# Fitting an antibody to a nucleotidyltransferase domain

This site on a nucleotidyltransferase domain-containing protein from a Chloroflexota bacterium mixes hydrophobic side chains with glutamates and arginines. A binder has to cover the greasy surface while leaving the neighbouring charges either solvated or paired.

Target sequence: MQSDASAMISEAKHAILEKAGKHVRLLVLYGSEARREATPESDIDLLVVLDVRDASAEQLMEDAVYDVMWKHGFPRLVSLCFMTAGDFQRQSQRGYSFVRNVEEEGIVLWQAA

Starting antibody Fv: VH: QVQLVQSGAEVKKPGSSVKVSCKASGGSISNLAISWVRQAPGQGLEWMGWIIAIIDQINYAQKFQGRVIITADESSNTAYMELNSLKSEDTAVYYCAKLKQHYSFRAREQRLIALEIWGQGTMVTVSS VL: DIVLTQTPLSLPVSLGDQASISCRSSQSLLDSLGNNWLHWYLQKPGQSPKLLIYKASNRFSGVPDRFSGSGSGTDFTLKISRVEAEDLGVYFCSQSLSNENFTFGAGTKLELK

Co-folded model of the target and the binder:
């Protein structure tokens, strides 16, 4: 039986991909939920890696995730962070801590072929 | 932080099944890559399979395909390994363990590395 | 399956000795990115195995620096610079070249003379 957090994560993934999946290269759960340090009140942090930044596509994804939170009655917040594949690769090569933590601790929910 | 606590020892007859539980604390079972490994007396370690429940991925070792069922129950924060059609050679200590993971963006690859956190083990004895 | 051959199978030592354990793989464990997918565990009497070294040479958190791993491709070595009583037990190598097939060496028992 999935918990509310697991259900919200699965629904958020689905909603993001339905609304703007052609823009998305990688979807990763990170932060306290991925580190297994989350509390019932902790945010659920999702990294959305795009080919390019696109304000309209990003807003569609934010709106879709907001609807998921509304459906569940906001037991937890789902927070989206956007970056490009180029930026992710550059930061990975330079060893920047955010991207290093995503690679070491994150859970890849979906990845384009 | 993460701890894995397994169910107690079991004695089983040939032909029956066993279901070993592995309860996580300090983290959500669905977010962990949970592997099952067994160790028969006088033999080495054998990997049986793993599950990552949040992404609905399960892999079984070929030797156990068709006899093993690995599951996770989110509400109890517990993973399970069920081994069917038991034989005396299935007598072993069964471990659950959390796999260390790494994502390589350059390789586009989620890798499962090594078993970093182990349960205490569950002795399963199959005898007539 | 990838076969891992450990030598010796039994290694008698005195406390304070250096110890060296070999693991040879039937196939190269070196991938195209330069990673060696070979790991070392210690199982003390009556306990679960514990991870010591991952990816040939990386010490896992909390592992004393007297443990070191080296090697590449098919030949790997675990060294203990000064054996202590808590180091006694069985050492296993393992490989994870593929996420779908993990294998283990037969073990090397480190024991007092």

Residues are numbered sequentially along each chain. Every structure and every effect on binding here is a computational prediction, not a measurement. Each mutant is made from, and compared with, the working design, meaning the best one so far.

## The hydrophobic patch and its charged neighbours

Q: Heavy-chain Asn31 touches target Glu33 and Ile107, heavy-chain Lys98 lies near target Arg36, and heavy-chain Phe105 covers a patch of target Leu26, Ala85, Phe88 and Gln89. Does Asn31Arg + Lys98Asp + Phe105Trp do anything to binding?

A: Yes, it greatly strengthens predicted binding, and this mutant becomes the working design. Arg31 and Asp98 form salt bridges with target Glu33 and Arg36, respectively. Trp105 keeps the packing and adds hydrogen bonds to target Gln89 and, through its backbone, target Glu103. Better charge pairing and the larger ring probably help, though their shares cannot be separated.

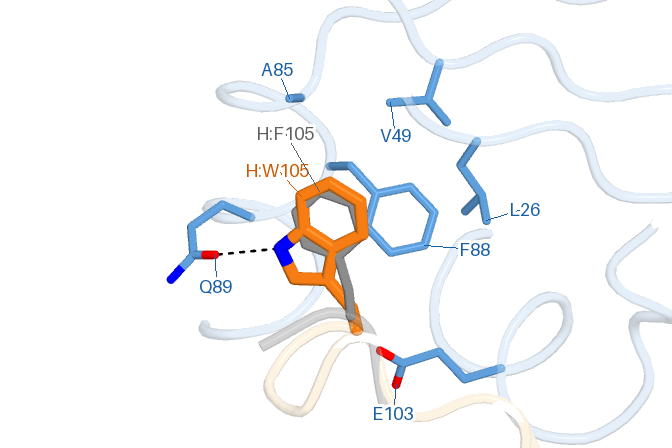
Heavy-chain Phe105Trp, with the old side chain gray, the new one orange, and target residues including Leu26, Phe88 and Gln89 blue. The close-ups each come from a single predicted structure, whose polar contacts are dashed; the description keeps to bonds found in a majority of the models.

Q: Heavy-chain Ile55 rests on target Leu109. Heavy-chain Tyr103 lies against target Leu26 and Val108, hydrogen-bonds to target Gln111 and pairs backbones with target Glu103. Does Ile55Phe + Tyr103Trp retain, exceed or fall short of the working design's binding?

A: It is predicted to fall far short. The antibody can no longer be placed reliably, so its new contacts are unknown. Either bulkier side chain may crowd a close fit.

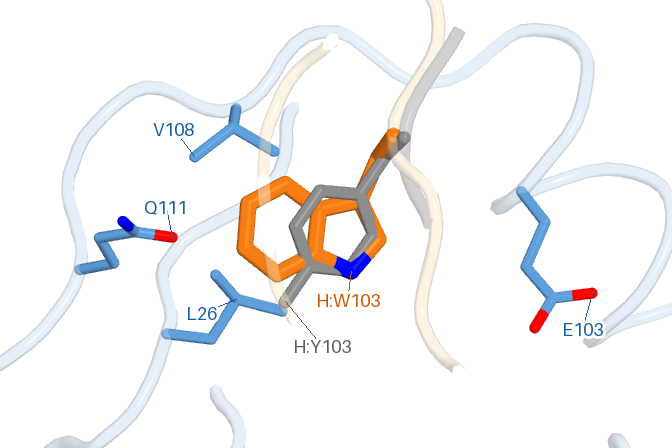
Heavy-chain Tyr103Trp with target Leu26, Glu103, Val108 and Gln111.

Q: Heavy-chain Asp98 pairs with target Arg36, and heavy-chain His102 contacts target Glu103 and Glu104. What is the predicted effect of Asp98Trp + His102Tyr?

A: Neutral, so the working design stays. Trp98 leans on target Arg36, while Tyr102 still touches both glutamates but loses a hydrogen bond to the target backbone. Aromatic packing against arginine may compensate for the salt bridge.

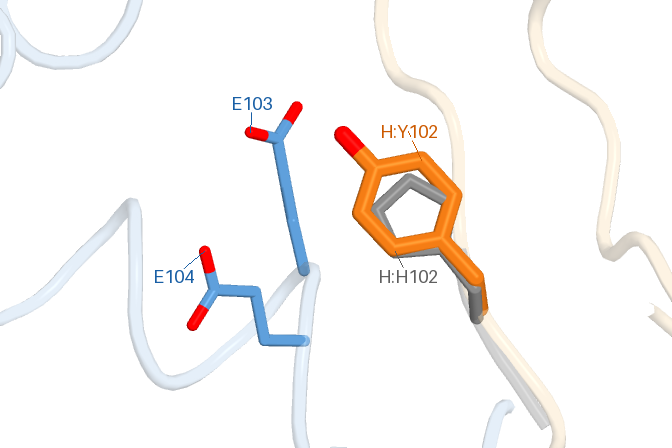
Heavy-chain His102Tyr beside target Glu103 and Glu104.

Q: Heavy-chain Arg31 contacts target Ser6, Glu33 and Ile107, while heavy-chain Gln101 grazes target Glu104 and Ile107. Does Arg31Asp + Gln101Ser improve binding?

A: No, predicted binding is much worse, and no dependable pose emerges. Repulsion between Asp31 and target Glu33 is plausible, although the serine may contribute.

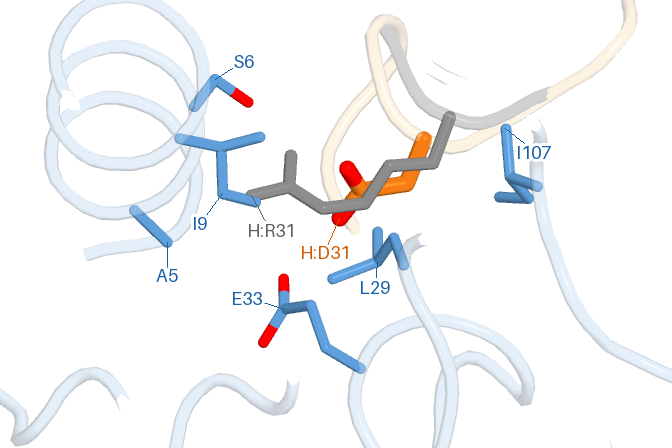
Heavy-chain Arg31Asp near target Ser6, Ile9, Glu33 and Ile107.

Q: Heavy-chain Tyr103 engages the target with both ring and backbone, while heavy-chain Ser104 only brushes target Glu103. Does Tyr103Pro + Ser104Val change binding at all?

A: Yes, it sharply weakens modelled binding and leaves the pose uncertain. A likely reason is that proline has neither an aromatic ring nor a backbone NH to donate.

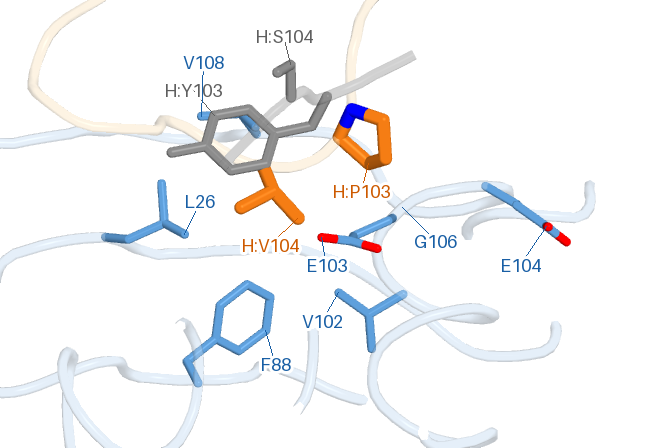
Heavy-chain Tyr103Pro + Ser104Val with target Leu26, Phe88, Glu103 and Val108.

## CDR-H3 and the surrounding loops

Q: Heavy-chain Gln101 skims target Glu104 and Ile107, and heavy-chain Leu115 makes no consistent target contact. Does Gln101Lys + Leu115Phe retain, exceed or fall short of the working design's binding?

A: It exceeds it in the prediction, and both edits are carried forward. Lys101 settles against target Ile107, perhaps using its long hydrocarbon stem, and heavy-chain Glu74 gains a hydrogen bond to target Ser6. Phe115 stays off the target, though it could act indirectly.

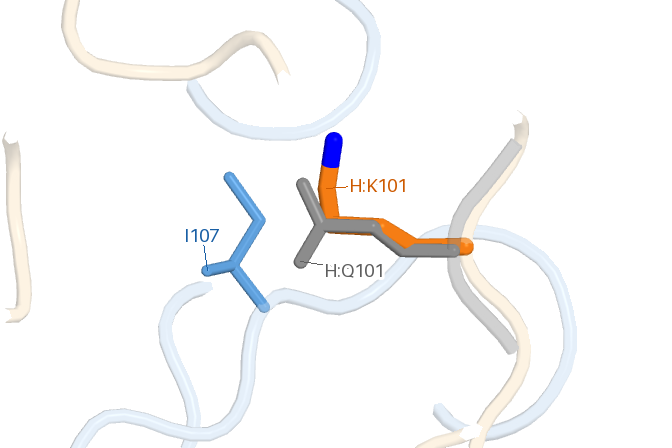
Heavy-chain Gln101Lys beside target Ile107.

Q: Heavy-chain Gly26 just reaches target Arg36, and heavy-chain Trp105 covers the hydrophobic patch, now including target Val49. What is the predicted effect of Gly26Ser + Trp105Arg?

A: Strongly negative. Ser26 remains peripheral, while Arg105 keeps only target Phe88 of the former partners. A flexible, charged side chain is probably a poor cover for this largely nonpolar surface.

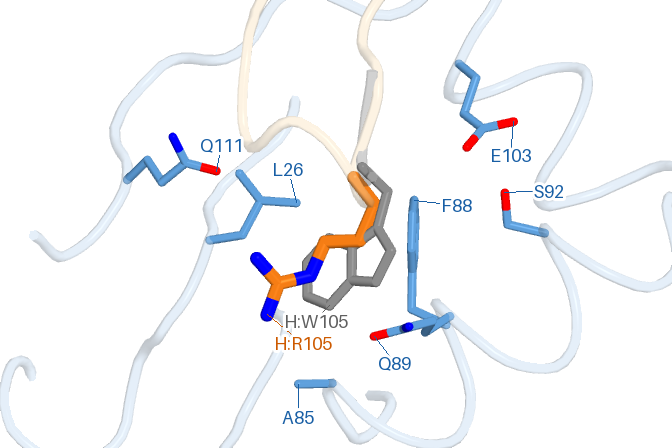
Heavy-chain Trp105Arg with target Leu26, Ala85, Phe88 and Gln89.

Q: Heavy-chain Asp98 pairs with target Arg36, heavy-chain Trp105 occupies the patch, and light-chain Leu33 has no lasting target contact. Does heavy-chain Asp98Lys + heavy-chain Trp105Phe + light-chain Leu33Asp improve binding?

A: No, it makes computed binding far worse. Lys98 loses the salt bridge, Phe105 covers most of the patch without tryptophan's hydrogen bonds, and light-chain Asp33 finds no partner. The heavy-chain reversions are the likelier causes.

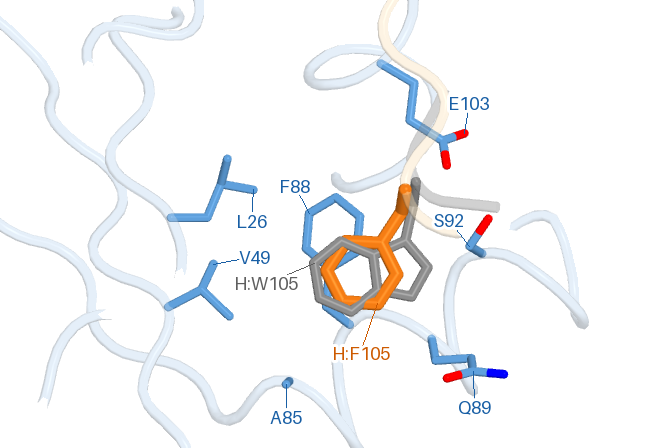
Heavy-chain Trp105Phe with target Leu26, Val49, Phe88 and Gln89.

## CDR-H1, CDR-H2 and the target's last strand

Q: Heavy-chain Arg31 forms a salt bridge with target Glu33 and also contacts target Ser6 and Ile107. Heavy-chain Ile52 has no regular target partner. Does Arg31Val + Ile52Leu do anything to binding?

A: Yes, it strengthens predicted binding, and this becomes the working design. Val31 nestles against target Ile9, Leu29 and Ile107, while Leu52 stays out of contact. Heavy-chain Ile54 gains contacts with target Ser10 and Lys13. Burying a compact hydrophobic group may outweigh the lost salt bridge, though Leu52 could also help shape its loop.

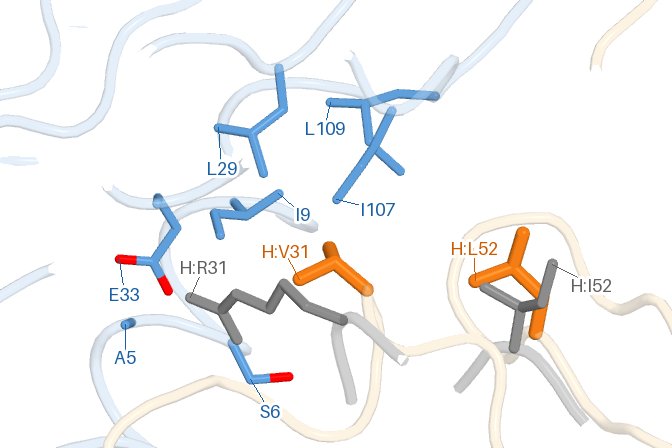
Heavy-chain Arg31Val + Ile52Leu with target Ile9, Leu29, Glu33 and Ile107.

Q: Heavy-chain Ser30 hydrogen-bonds to target Ser6, heavy-chain Ile54 contacts target Ser10, Lys13 and Leu109, and heavy-chain Tyr103 spans target Leu26, Glu103, Val108 and Gln111. Does Ser30Arg + Ile54Gly + Tyr103Arg retain, exceed or fall short of the working design's binding?

A: It falls far short in the prediction, with no trustworthy placement. Glycine removes a packing side chain and the arginines add charge at uncharged contact positions, so any of the edits could be responsible.

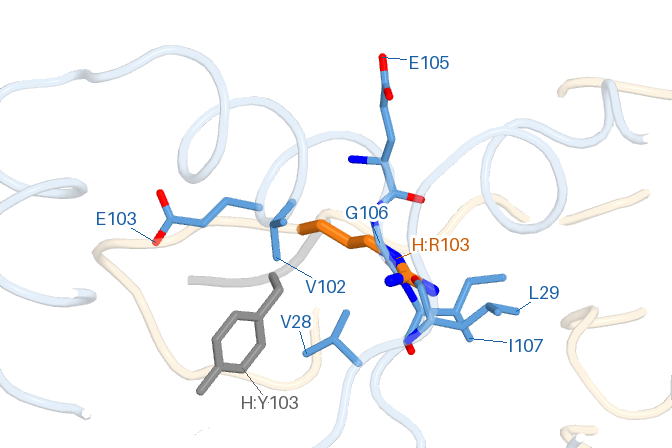
Heavy-chain Tyr103Arg, overlaid on the working design's pose, with target Leu29, Glu103 and Ile107.

Q: Heavy-chain Asp98 still pairs with target Arg36, and heavy-chain Tyr103 has the same partners. What is the predicted effect of Asp98Tyr + Tyr103Met?

A: Strongly negative, and the complex is too uncertain to assign contacts. Since an aromatic residue at heavy-chain position 98 is tolerated in an earlier mutant, suspicion falls on methionine, which lacks tyrosine's ring and hydroxyl.

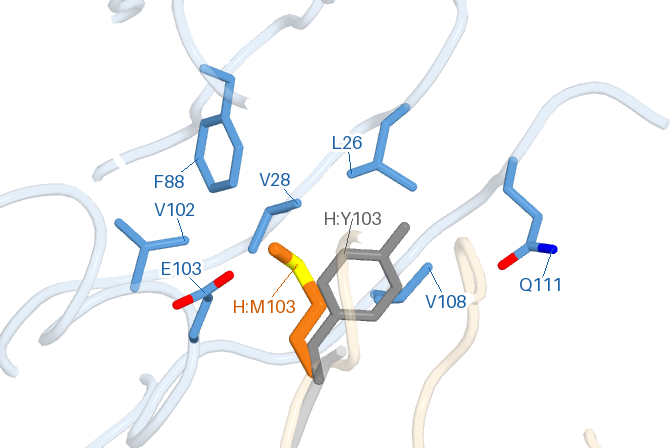
Heavy-chain Tyr103Met with target Leu26, Glu103, Val108 and Gln111.

Q: Heavy-chain Ile54 rests on target Ser10 and Leu109. Heavy-chain Asp98 pairs with target Arg36, which heavy-chain Leu99 grazes. Does Ile54Asn + Asp98His + Leu99His improve binding?

A: No, expected binding is far worse, and the pose is unresolved. Making hydrophobic positions polar while removing an acid may cost both packing and charge pairing.

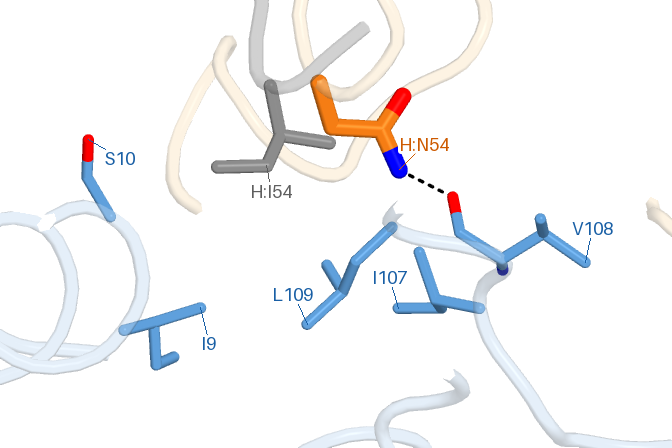
Heavy-chain Ile54Asn near target Ile9, Ser10 and Leu109.

## Around target Glu104

Q: Heavy-chain Gly26 brushes target Gln2 and Ala38, and heavy-chain Lys101 lies on target Ile107 near target Arg36. Heavy-chain Gln110 touches target Val108 and hydrogen-bonds to its backbone. Does Gly26Met + Lys101Ile + Gln110Met affect binding at all?

A: Yes, it weakens predicted binding. All the new side chains make only glancing contact, and heavy-chain Val31 loses target Ile9 and Leu29. Met110 cannot reproduce glutamine's hydrogen bond, and Ile101 may lack lysine's reach.

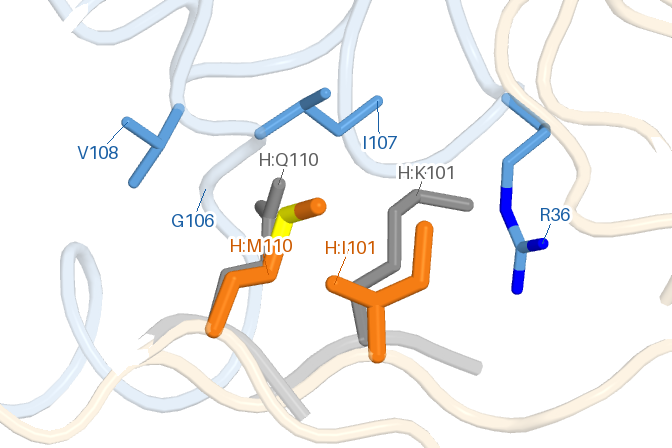
Heavy-chain Lys101Ile + Gln110Met with target Arg36, Gly106, Ile107 and Val108.

Q: Heavy-chain Leu99 and Lys100 both skim target Arg36. The lysine also grazes target Glu104, to which heavy-chain His102 hydrogen-bonds. Does Leu99Asp + Lys100Ser + His102Asn retain, exceed or fall short of the working design's binding?

A: It is computed to fall far short. Asp99 and Ser100 lose touch with the target, Asn102 bonds to the backbone of target Glu104, and heavy-chain Val31 again loses packing. These modest changes do not fully explain so large a drop.

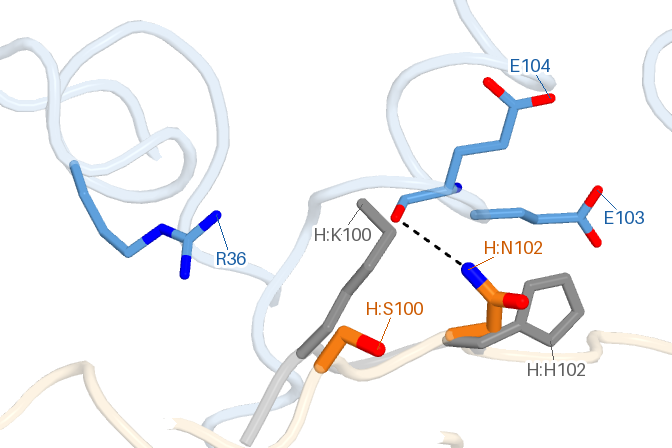
Heavy-chain Lys100Ser + His102Asn with target Arg36, Glu103 and Glu104.

Q: Heavy-chain His102 hydrogen-bonds to target Glu104, and heavy-chain Trp105 covers the patch and bonds to target Gln89. What is the predicted effect of His102Lys + Trp105Phe?

A: Negative. Lys102 gains a salt bridge with target Glu104, but Phe105 lacks the hydrogen bond to target Gln89, and heavy-chain Val31 loses packing. The new charge pair apparently does not repay those losses.

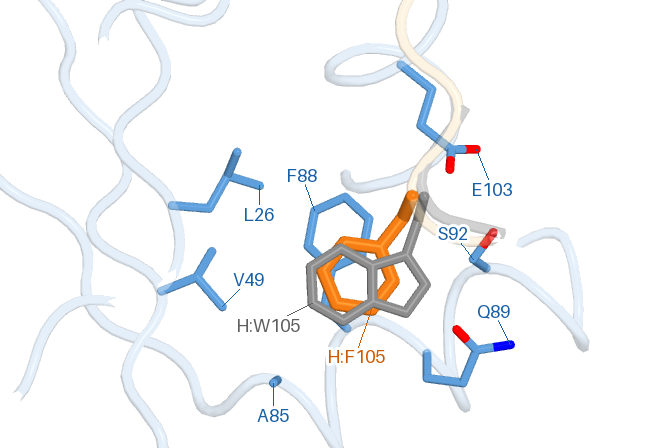
Heavy-chain Trp105Phe with target Leu26, Ala85, Phe88, Gln89 and Glu103.

## The whole interface

The best design carries heavy-chain Asn31Val + Ile52Leu + Lys98Asp + Gln101Lys + Phe105Trp + Leu115Phe. It is predicted to bind far better than the start, with a confidently modelled interface.

Final sequence: VH: QVQLVQSGAEVKKPGSSVKVSCKASGGSISVLAISWVRQAPGQGLEWMGWILAIIDQINYAQKFQGRVIITADESSNTAYMELNSLKSEDTAVYYCADLKKHYSWRAREQRLIAFEIWGQGTMVTVSS VL: DIVLTQTPLSLPVSLGDQASISCRSSQSLLDSLGNNWLHWYLQKPGQSPKLLIYKASNRFSGVPDRFSGSGSGTDFTLKISRVEAEDLGVYFCSQSLSNENFTFGAGTKLELK

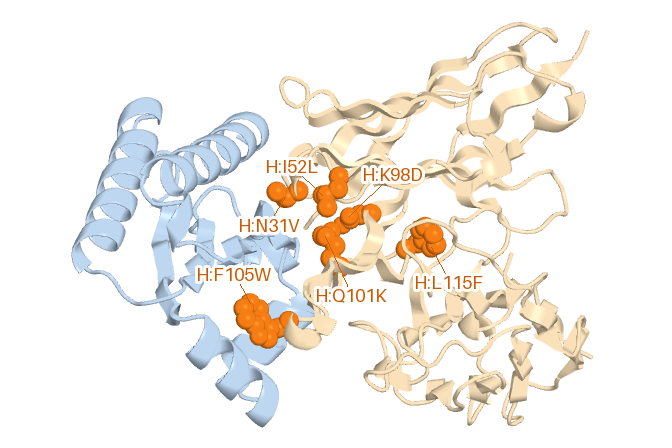
The final complex, with the target pale blue, the binder pale orange and the side chains that differ from the start as orange spheres.

Because every mutant combines edits, preferences at single positions are inferences. The predictions favor an aromatic core in CDR-H3: heavy-chain Tyr103 against target Leu26, Val108 and Gln111, and heavy-chain Trp105 on the hydrophobic patch, bonded to target Gln89. Every mutant that replaces either residue fares worse.

Around that core, they favor aliphatic side chains at heavy-chain positions 31, 54 and 55, facing the surface around target Ile9, Leu29, Ile107 and Leu109. They also favor lysine's reach at heavy-chain position 101 and glutamine's hydrogen bond at 110. Opposite target Arg36, heavy-chain position 98 suits aspartate and may tolerate tryptophan.

On the heavy chain, the predictions argue against lysine at 98, aspartate at 31, arginine in the aromatic core, and glycine or asparagine at 54. Overall, they favor close packing supported by hydrogen bonds, even where that means forgoing a salt bridge.